# Fitting an antibody Fv to an archease surface

How does an antibody grip a surface that mixes acidic side chains with aromatic rings? Carboxylates need polar partners to replace the water they lose on binding, while rings offer broad faces for packing. The site on this archease domain-containing protein, from an unclassified member of candidate division Zixibacteria, presents both.

Target sequence: MKRAEFRFEIVEDLASADFIFDAYGRTLEDLFKACATACFTAITEIERVEPSKEYNLMVDGEDQNELLYNYIAELIYLKDTEKSFFSYFEIHIAEDKKSLTSIVKGEPISYDKHVIKTDVKAVTHHRLNITERDGEFVTRMVLDL

Starting Fv: VH: EVQLVESGGGLVQPGGSLRLSCAASGLTYRNYDMRWVRQAPGKGLEWVSLIIPSDDTNYADSVKGRFIISRHNSKNILYLQMNSLRAEDTAVYFCARFRPYKGLDVWGQGTAVTVSA VL: DIQLTQSPSFLSASVGDRVTITCRASQGIYDKLAWYQQKPGRAPKLLIYAAFFRKSGVPSRFSGSGSGTVFTLTISSLQPEDFATYYCQQNLGGQLTFGQGTKLEIK

Folding the sequences together gives this model.
């Protein structure tokens, strides 16, 4: 396991019911992986989620911010419709940053195995702005609980 | 690139049945959440039914128990079986693809259904 | 069910005008609102999604704003091809609902 490819830091906000985090990645794909991982860390103990079932996603958008919003929204939808948690995220972003493909792996929710922390209902575009700092991609993301 | 084409509309008497079809090109229905939406003459849009990739379905209260959405995976055709038709079911029926981050991003041209004695 | 109410229901305007259409939800829907344009005899066309994002090919004179329960669609300089009926639609719940529509007519 390599450190510093991606990370995220939870932002404590006492006035909000939302889950807010800052995400960092050396590549745009690593940033997206950081955001997906942060989302499911809010939902469950992601370490208990076996990546046993594979899902293939295709997502589009007009730019990298829209693409990230759309990707996380698709994951939340997939969680709800497949009644599953995810712990593995492989992302390939097209050069024009208007599409991606992703392999997502996880398993059906089991109350004997998994911990339910919170339900993430939606992602919002508020404060979503991918920038580049010190050789890494950075964004803040707000998830509605 | 993605195109949806509805067919099977027509004139039918109250209490009758009709099956609508929606054929796609550039889209594999099994992978997508699909909707039927209708529009009565001179009126607004009304959601009718959905089917998701797991084959779960749902219906507007006004059609529940009378309409059945389904799809044929190998033919890539979406269906709406309409039974016990009523005058208030008169509308143009559209099929559409739902994307969780966009709503209904692809629509067919619609097929007209008239329920009249 | 989440109810959506559009205002105004009818709007008469001239080419070049700035036009604003409002959609109010009966409960909070975050930013899960889409705007559609429909011309007579045609299927609706997606304009704006997530209250904010323009779909590819939609002119920049169209903009969306709002979150929670109140949302707006603005056309900054009305063009002849913009005369149509506009619908909002929520996609937070499993059952989609539409506003009743706003018909935009040439003055």
């Amino acid at each position: 396991m390599k450190r510093a490819e991606f990370r995220f830091e939870i932002v404590e906000d006492l006035a909000s019911a939302d889950f807010i985090f800052d995400a960092y990645g050396r590549t745009l794909e690593d940033l997206f992986k950081a955001c997906a991982t942060a989302c499911f860390t809010a939902i469950t103990e992601i370490e208990r989620v076996e990546p046993s079932k594979e899902y293939n996603l295709m997502v589009d958008g007009e730019d990298q911010n829209e693409l990230l919003y759309n990707y996380i929204a698709e994951l939340i939808y997939l969680k709800d419709t497949e009644k599953s948690f995810f712990s593995y995220f492989e992302i390939h972003i097209a050069e024009d940053k208007k599409s991606l493909t992703s392999i997502v792996k996880g398993e059906p929710i089991s109350y004997d195995k998994h911990v339910i922390k919170t339900d993430v209902k939606a992602v919002t575009h508020h404060r979503l702005n991918i920038t580049e700092r010190d050789g890494e991609f950075v964004t803040r993301m707000v998830l509605d609980l | 690139e993605v195109q949806l084409v509805e067919s099977g509309g027509g004139l039918v008497q109250p209490g009758g049945s009709l099956r609508l079809s929606c054929a796609a090109s550039g889209l594999t229905y099994r992978n997508y959440d699909m909707r039927w939406v209708r529009q009565a003459p001179g009126k607004g849009l009304e959601w009718v039914s959905l089917i998701i990739p797991s084959d779960d379905t749902n219906y507007a209260d006004s059609v529940k128990g009378r309409f059945i959405i389904s799809r044929h995976n190998s033919k890539n055709i979406l269906y709406l079986q309409m039974n016990s038709l009523r005058a208030e079911d008169t509308a143009v029926y559209f099929c559409a693809r739902f994307r969780p981050y966009k709503g209904l991003d692809v629509w067919g041209q619609g097929t007209a259904v008239t329920v009249s004695a | 069910d989440i109810q959506l109410t559009q205002s105004p229901s009818f709007l008469s305007a001239s080419v070049g005008d700035r036009v604003t259409i409002t959609c109010r939800a009966s409960q909070g829907i975050y930013d899960k609102l889409a705007w559609y344009q429909q011309k007579p005899g045609r299927a609706p066309k997606l304009l704006i999604y997530a209250a904010f994002f323009r779909k590819s090919g939609v002119p920049s004179r169209f903009s969306g704003s709002g979150s929670g329960t109140v949302f707006t669609l603005t056309i900054s300089s009305l063009q002849p091809e913009d005369f149509a009926t506009y619908y909002c639609q929520q996609n937070l719940g499993g059952q989609l609902t539409f506003g009743q529509g706003t018909k935009l007519e040439i003055k």

All structures and binding changes here are a computational model's predictions rather than observations. Numbering runs sequentially along each chain, not by an antibody convention. Binder residues carry the prefix VH or VL, and unprefixed residues belong to the target.

Initially, CDR-H3 lies against the target helix bearing N70, E74 and Y77 and reaches the strand from M58 to D60. VL meets E66, Y69 and the stretch from A122 to H125. Each round mutates the running best, at first the starting Fv, and is compared with it.

## CDR-L1 beside the target strands

Round 1. What is the verdict on VL Y30W?

Prediction: detrimental. The tyrosine rests against A122 and D144. Tryptophan keeps D144, hydrogen-bonds to it and reaches K121, but leaves A122. The larger ring may fit this patch less well, despite the added bond.

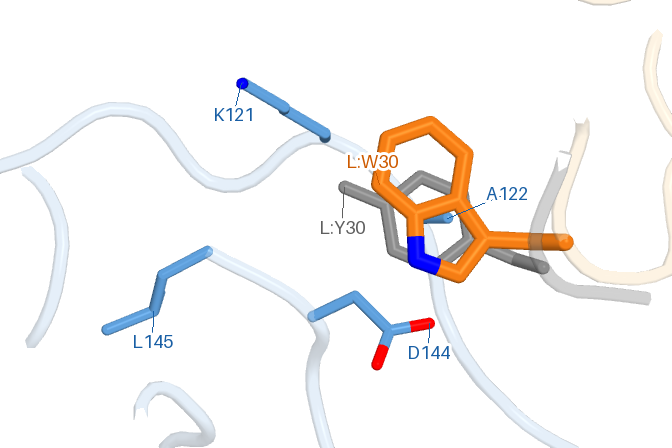
VL Y30W near target K121, A122 and D144, with the old side chain gray, the new one orange and target residues blue. Each close-up shows one of several predicted models, with close polar atoms joined by dashes; the text goes by what most predictions agree on, which may be fewer bonds.

Round 2. Does the VL D31E variant hold the target more tightly?

Prediction: seemingly yes. Aspartate hydrogen-bonds to Y69 and lies against Y69 and H125. Glutamate keeps the Y69 bond, packs against T124 and H125, and bonds to both the side chain and backbone of H125. VL K32 also gains a bond to the K121 backbone, and VH Y101 one to D60, although VL F53 leaves H125. The extra methylene probably brings the carboxylate within reach of more partners. VL D31E enters the running best.

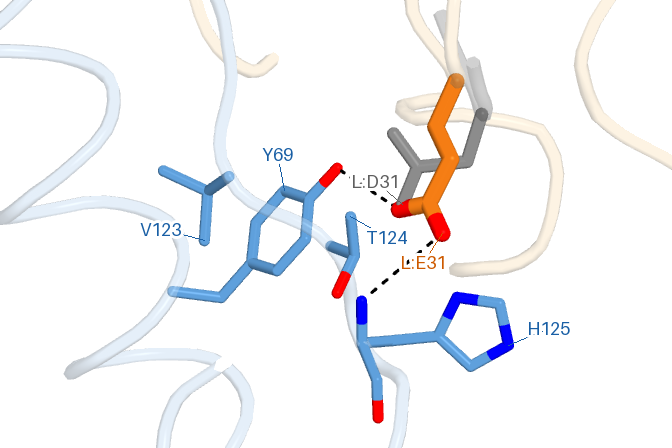
VL D31E near target Y69, T124 and H125.

## CDR-H3 between helix and strand

Round 3. Is VH Y101H + VL E31T deleterious to binding?

Prediction: yes, severely. VH Y101 lies against V59 and N70 and hydrogen-bonds to the backbone and side chain of D60, while VL E31 links Y69 and H125. With shorter residues at both positions, the Fv cannot be placed reliably on the target. Lost reach is a plausible cause, but neither mutation can be singled out.

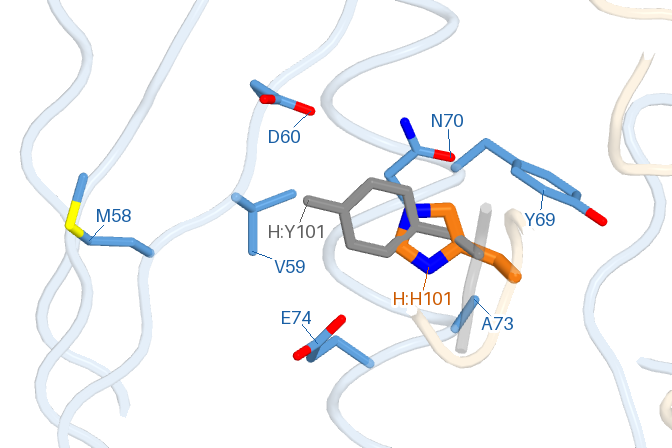
VH Y101H near target V59, D60, N70 and E74.

Round 4. Is there any binding penalty from VH Y101F?

Prediction: yes, a large one. Phenylalanine lacks only the hydroxyl, yet the contacts with V59, D60 and N70 all go, and the ring merely grazes A73 and E74. The hydroxyl seems to help seat the ring in this polar space between strand and helix.

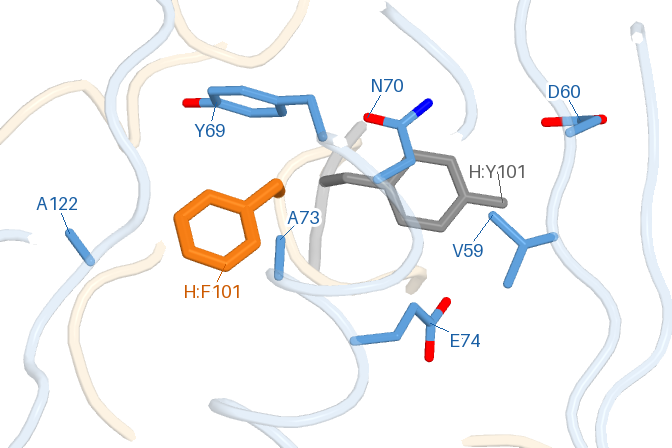
VH Y101F near target V59, D60, N70, A73 and E74.

## CDR-L2 and the VH loops

Round 5. With VL R54K, would the complex be more or less stable?

Prediction: about equally stable. Arginine only brushes E62 and E66 from CDR-L2, and lysine does the same. The positive charge is preserved, and there is little contact to lose. The mutation is not kept.

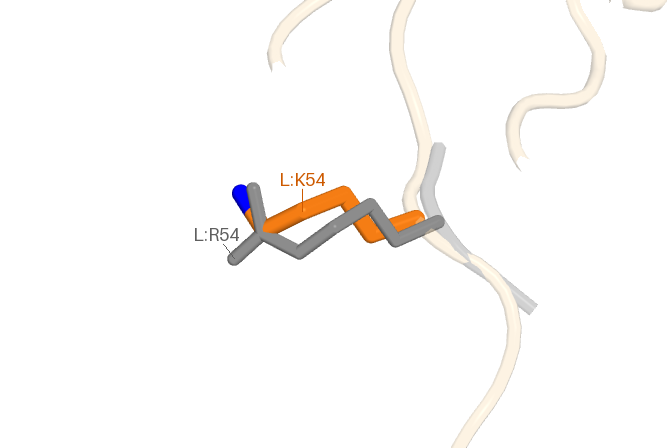
VL R54K, with no target residue close enough to be drawn.

Round 6. If we swap in VH S54R + VL S56Y, does the binder hold on any differently?

Prediction: yes, it loses hold. In CDR-H2, the serine scarcely meets T81 and E82. Arginine forms a salt bridge with E82 but also approaches the positively charged K53. In CDR-L2, tyrosine replaces a hydrogen bond to E62 with packing. Charge repulsion, the lost bond or both could outweigh the salt bridge.

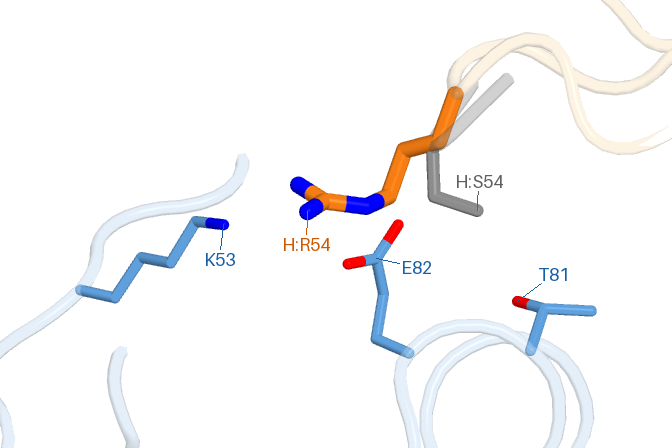
VH S54R near target K53, T81 and E82.

Round 7. What is the verdict on VH P53A?

Prediction: neutral. This CDR-H2 proline just skims E82, and alanine makes no lasting contact. VH Y101 loses its bond to the D60 side chain without evident cost. The proline's rigidity appears dispensable, but with no gain the running best stands.

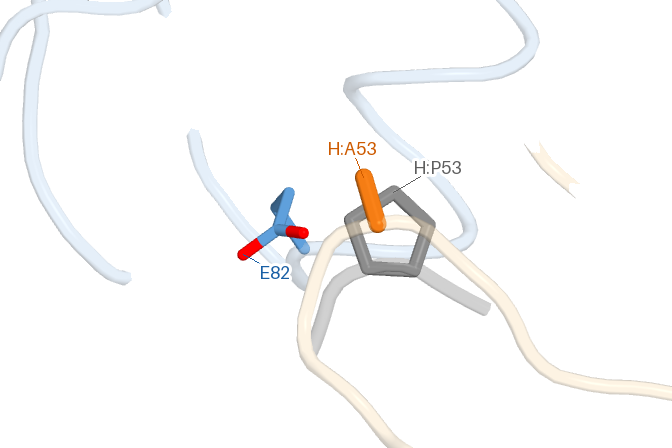
VH P53A near target E82.

Round 8. Does the VH S54Q + VH Y101L variant grip the target more tightly?

Prediction: seemingly not; its grip loosens greatly. Glutamine finds no steady partner near E82. Leucine settles against N70, A73 and E74, abandoning V59 and D60. VH D33 and VH F98 also stop packing on Y77, and VH I52 leaves T81. Round 4 makes the missing tyrosine the likelier cause, though glutamine's share is unknown.

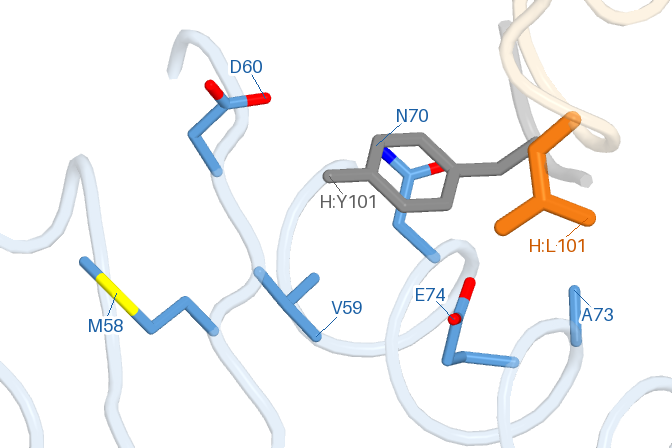
VH Y101L near target V59, D60, N70, A73 and E74.

## The VL framework and the VH loops

Round 9. Is VL Y49F deleterious to binding?

Prediction: yes, deleterious. This framework tyrosine lies against E66 and hydrogen-bonds to E66 and N70. Phenylalanine keeps the packing but can make neither bond, and VH I52 also loses T81. A bare ring probably compensates these polar helix residues poorly for the water it displaces.

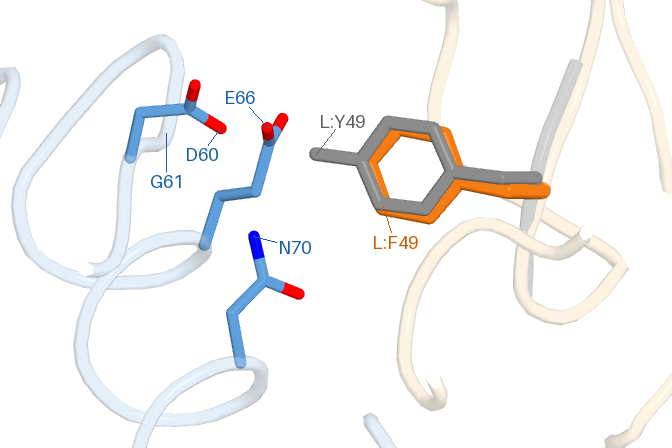
VL Y49F near target E66 and N70.

Round 10. Is there any binding penalty from VH L27I?

Prediction: none, and no bonus either. The CDR-H1 leucine makes only glancing contact with M58, and isoleucine has no steady partner. Meanwhile, VH R99 gains a salt bridge to E74, and VH Y101 exchanges V59 and its D60 bonds for packing on Y69 and A73. Those bonds alone therefore seem insufficient to explain the tyrosine's value. The running best is unchanged.

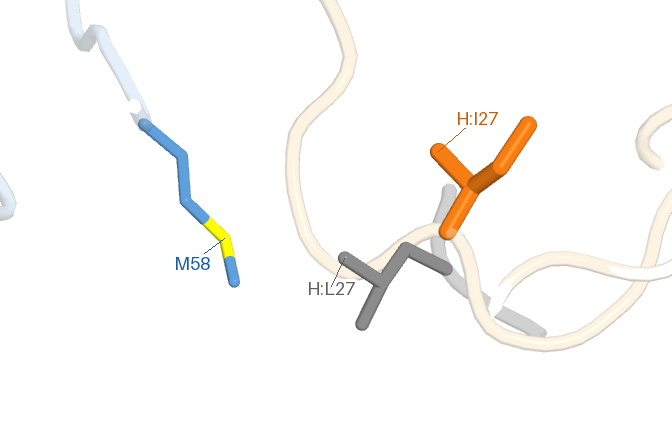
VH L27I near target M58.

Round 11. With VH S54N + VL G94L, would the complex be more or less stable?

Prediction: more stable. Asparagine hydrogen-bonds to E82, which serine hardly reaches. Its short, neutral amide may suit an acid with K53 nearby. In CDR-L3, neither glycine nor leucine makes a steady contact at this stage, and elsewhere VH Y101 loses its bond to the D60 side chain. The credit cannot be divided, and both mutations join the running best.

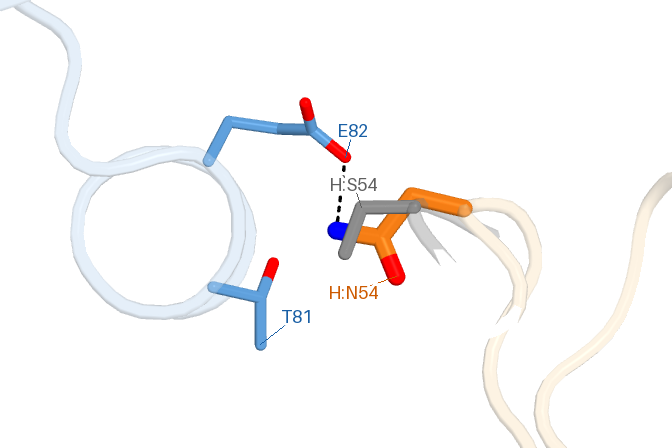
VH S54N near target T81 and E82.

Round 12. If we swap in VH R99P, does the binder hold on any differently?

Prediction: not really. This CDR-H3 arginine bonds to the M58 backbone and forms a salt bridge with E74, whereas proline has no lasting contact. VH F98 also leaves Y77, while VH Y101 regains its D60 bond and packs against E74. These shifts may offset one another, but the contacts do not clearly explain the tolerance. Arginine stays.

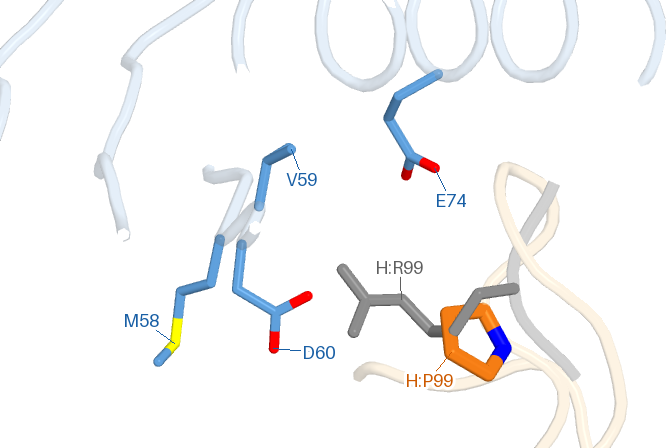
VH R99P near target M58, D60 and E74.

## Around the target's aromatic residues

Round 13. What is the verdict on VL F53N?

Prediction: strongly detrimental. This CDR-L2 phenylalanine covers E66 and Y69, while asparagine reaches only E66. The loss spreads: VL E31 drops its bond to the H125 side chain, VL Y49 drops its bond to N70, and VL F52 leaves H125. The ring probably both buries Y69 and holds its neighbors in position.

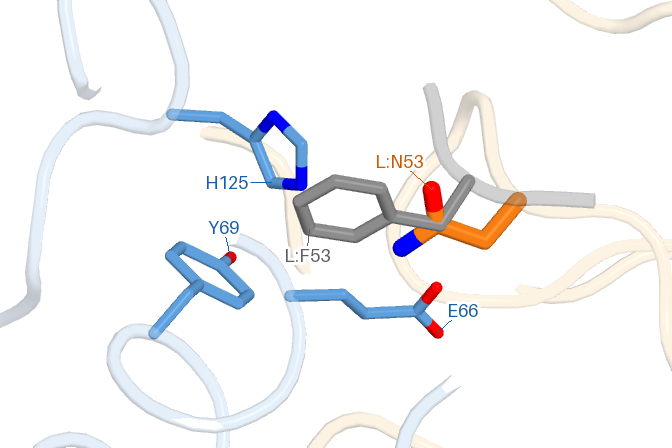
VL F53N near target E66, Y69 and H125.

Round 14. Does the VL Y30N variant cling more tightly?

Prediction: seemingly not; its grip loosens. The tyrosine now spans K121, A122 and D144. Asparagine packs only against A122, though it hydrogen-bonds to D144. As with tryptophan, that bond brings no net gain, suggesting that a good fit across the patch matters more.

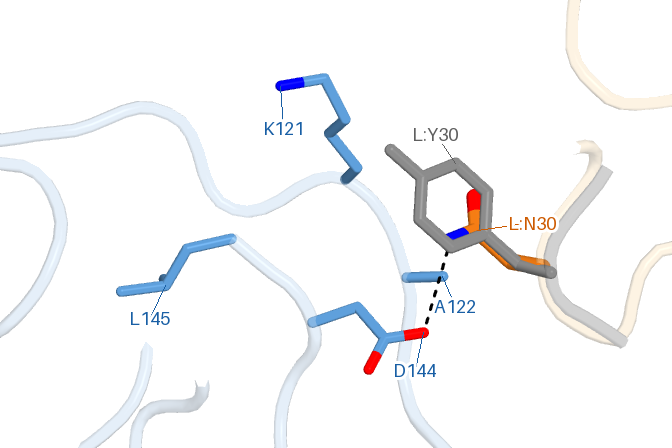
VL Y30N near target K121, A122 and D144.

Round 15. Is VH P100S deleterious to binding?

Prediction: no, it is advantageous. The CDR-H3 proline presses against E74 and Y77 but cannot donate a hydrogen bond. Serine keeps the Y77 contact and bonds to E74, while VH Y101 recovers its bond to the D60 side chain. Giving the carboxylate a small polar partner plausibly explains the gain. VH P100S enters the running best.

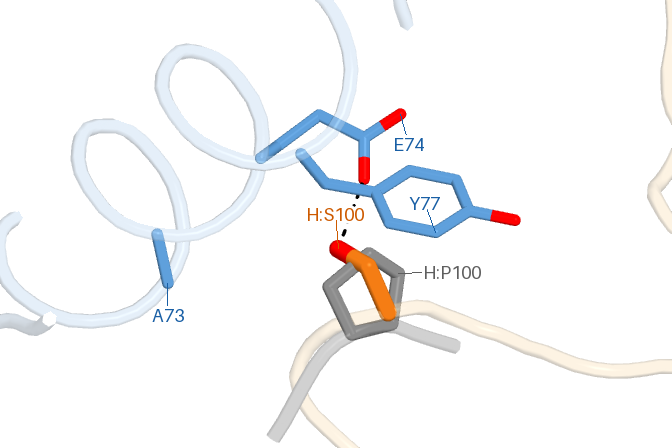
VH P100S near target A73, E74 and Y77.

Round 16. Is there any binding penalty from VL F52I?

Prediction: none, but no bonus. Phenylalanine and isoleucine both rest against H125, so this CDR-L2 contact appears to work without an aromatic ring. The mutation is not carried forward.

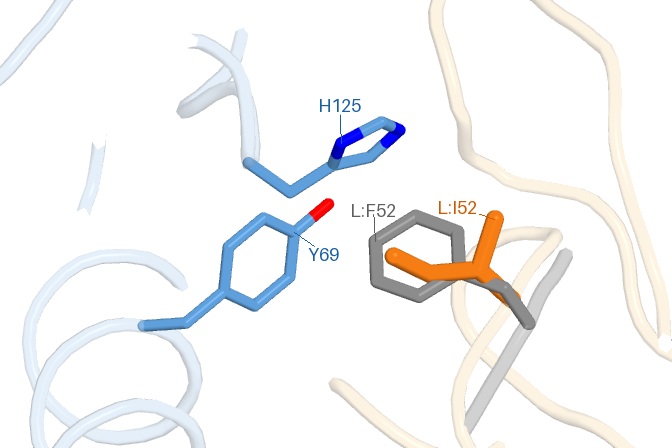
VL F52I near target Y69 and H125.

Round 17. With VH I52L, would the complex be more or less stable?

Prediction: about equally stable. Both isomers pack against T81 from CDR-H2, where the position of the branch seems to matter little. The running best keeps isoleucine.

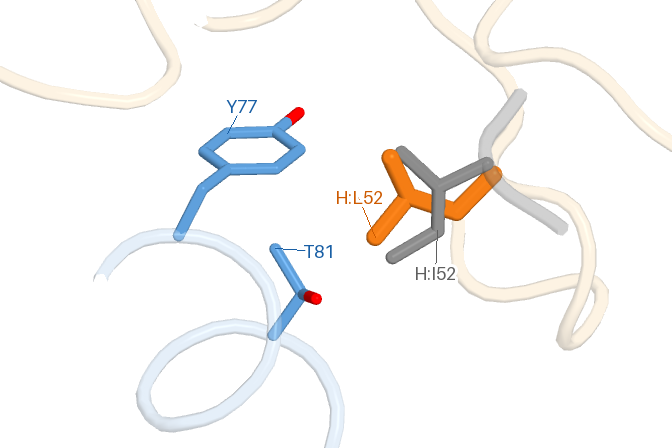
VH I52L near target Y77 and T81.

## What this target wants from a binder

The overall best is the round 15 design, VH S54N + VH P100S + VL D31E + VL G94L, which is predicted to bind far better than the starting Fv. In its confidently modelled interface, VL L94 now packs against Y77, and VH N54 also bonds to the T81 backbone.

Final Fv: VH: EVQLVESGGGLVQPGGSLRLSCAASGLTYRNYDMRWVRQAPGKGLEWVSLIIPNDDTNYADSVKGRFIISRHNSKNILYLQMNSLRAEDTAVYFCARFRSYKGLDVWGQGTAVTVSA VL: DIQLTQSPSFLSASVGDRVTITCRASQGIYEKLAWYQQKPGRAPKLLIYAAFFRKSGVPSRFSGSGSGTVFTLTISSLQPEDFATYYCQQNLGLQLTFGQGTKLEIK

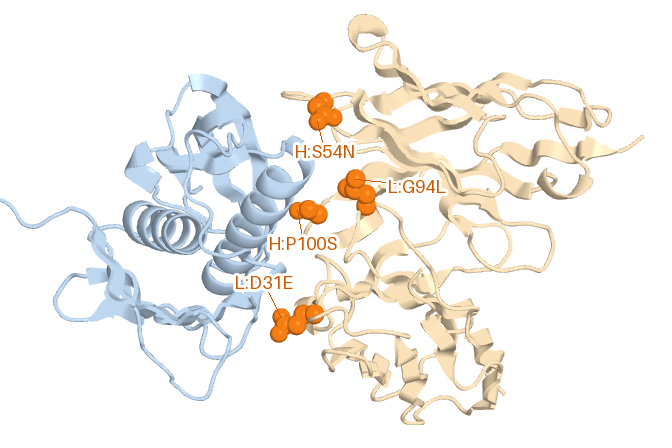
The whole final complex, with the target pale blue, the binder pale orange and side chains that differ from the start as orange spheres.

The predictions favor well-fitted aromatic residues as the basis of the interface: VH Y101 between D60 and N70, VL F53 over Y69, VL Y49 at E66 and N70, and VL Y30 across K121, A122 and D144. VH Y101 and VL Y49 appear to need their hydroxyls as well as their rings.

Around these, they favor polar side chains of matching reach: glutamate at VL 31 for Y69 and H125, and serine at VH 100 for E74. Asparagine at VH 54 and leucine at VL 94 are supported only as a pair. VH 52 and VL 52 each accept the other nonpolar residue tried, and VH 27, VH 53, VH 99 and VL 54 also tolerate their substitutions.

The predictions argue against removing those hydroxyls, replacing VL F53 with a small polar residue, resizing VL Y30, or combining arginine near K53 with the loss of the hydrogen bond to E62. On this surface, a new polar contact is expected to help most when the surrounding packing survives.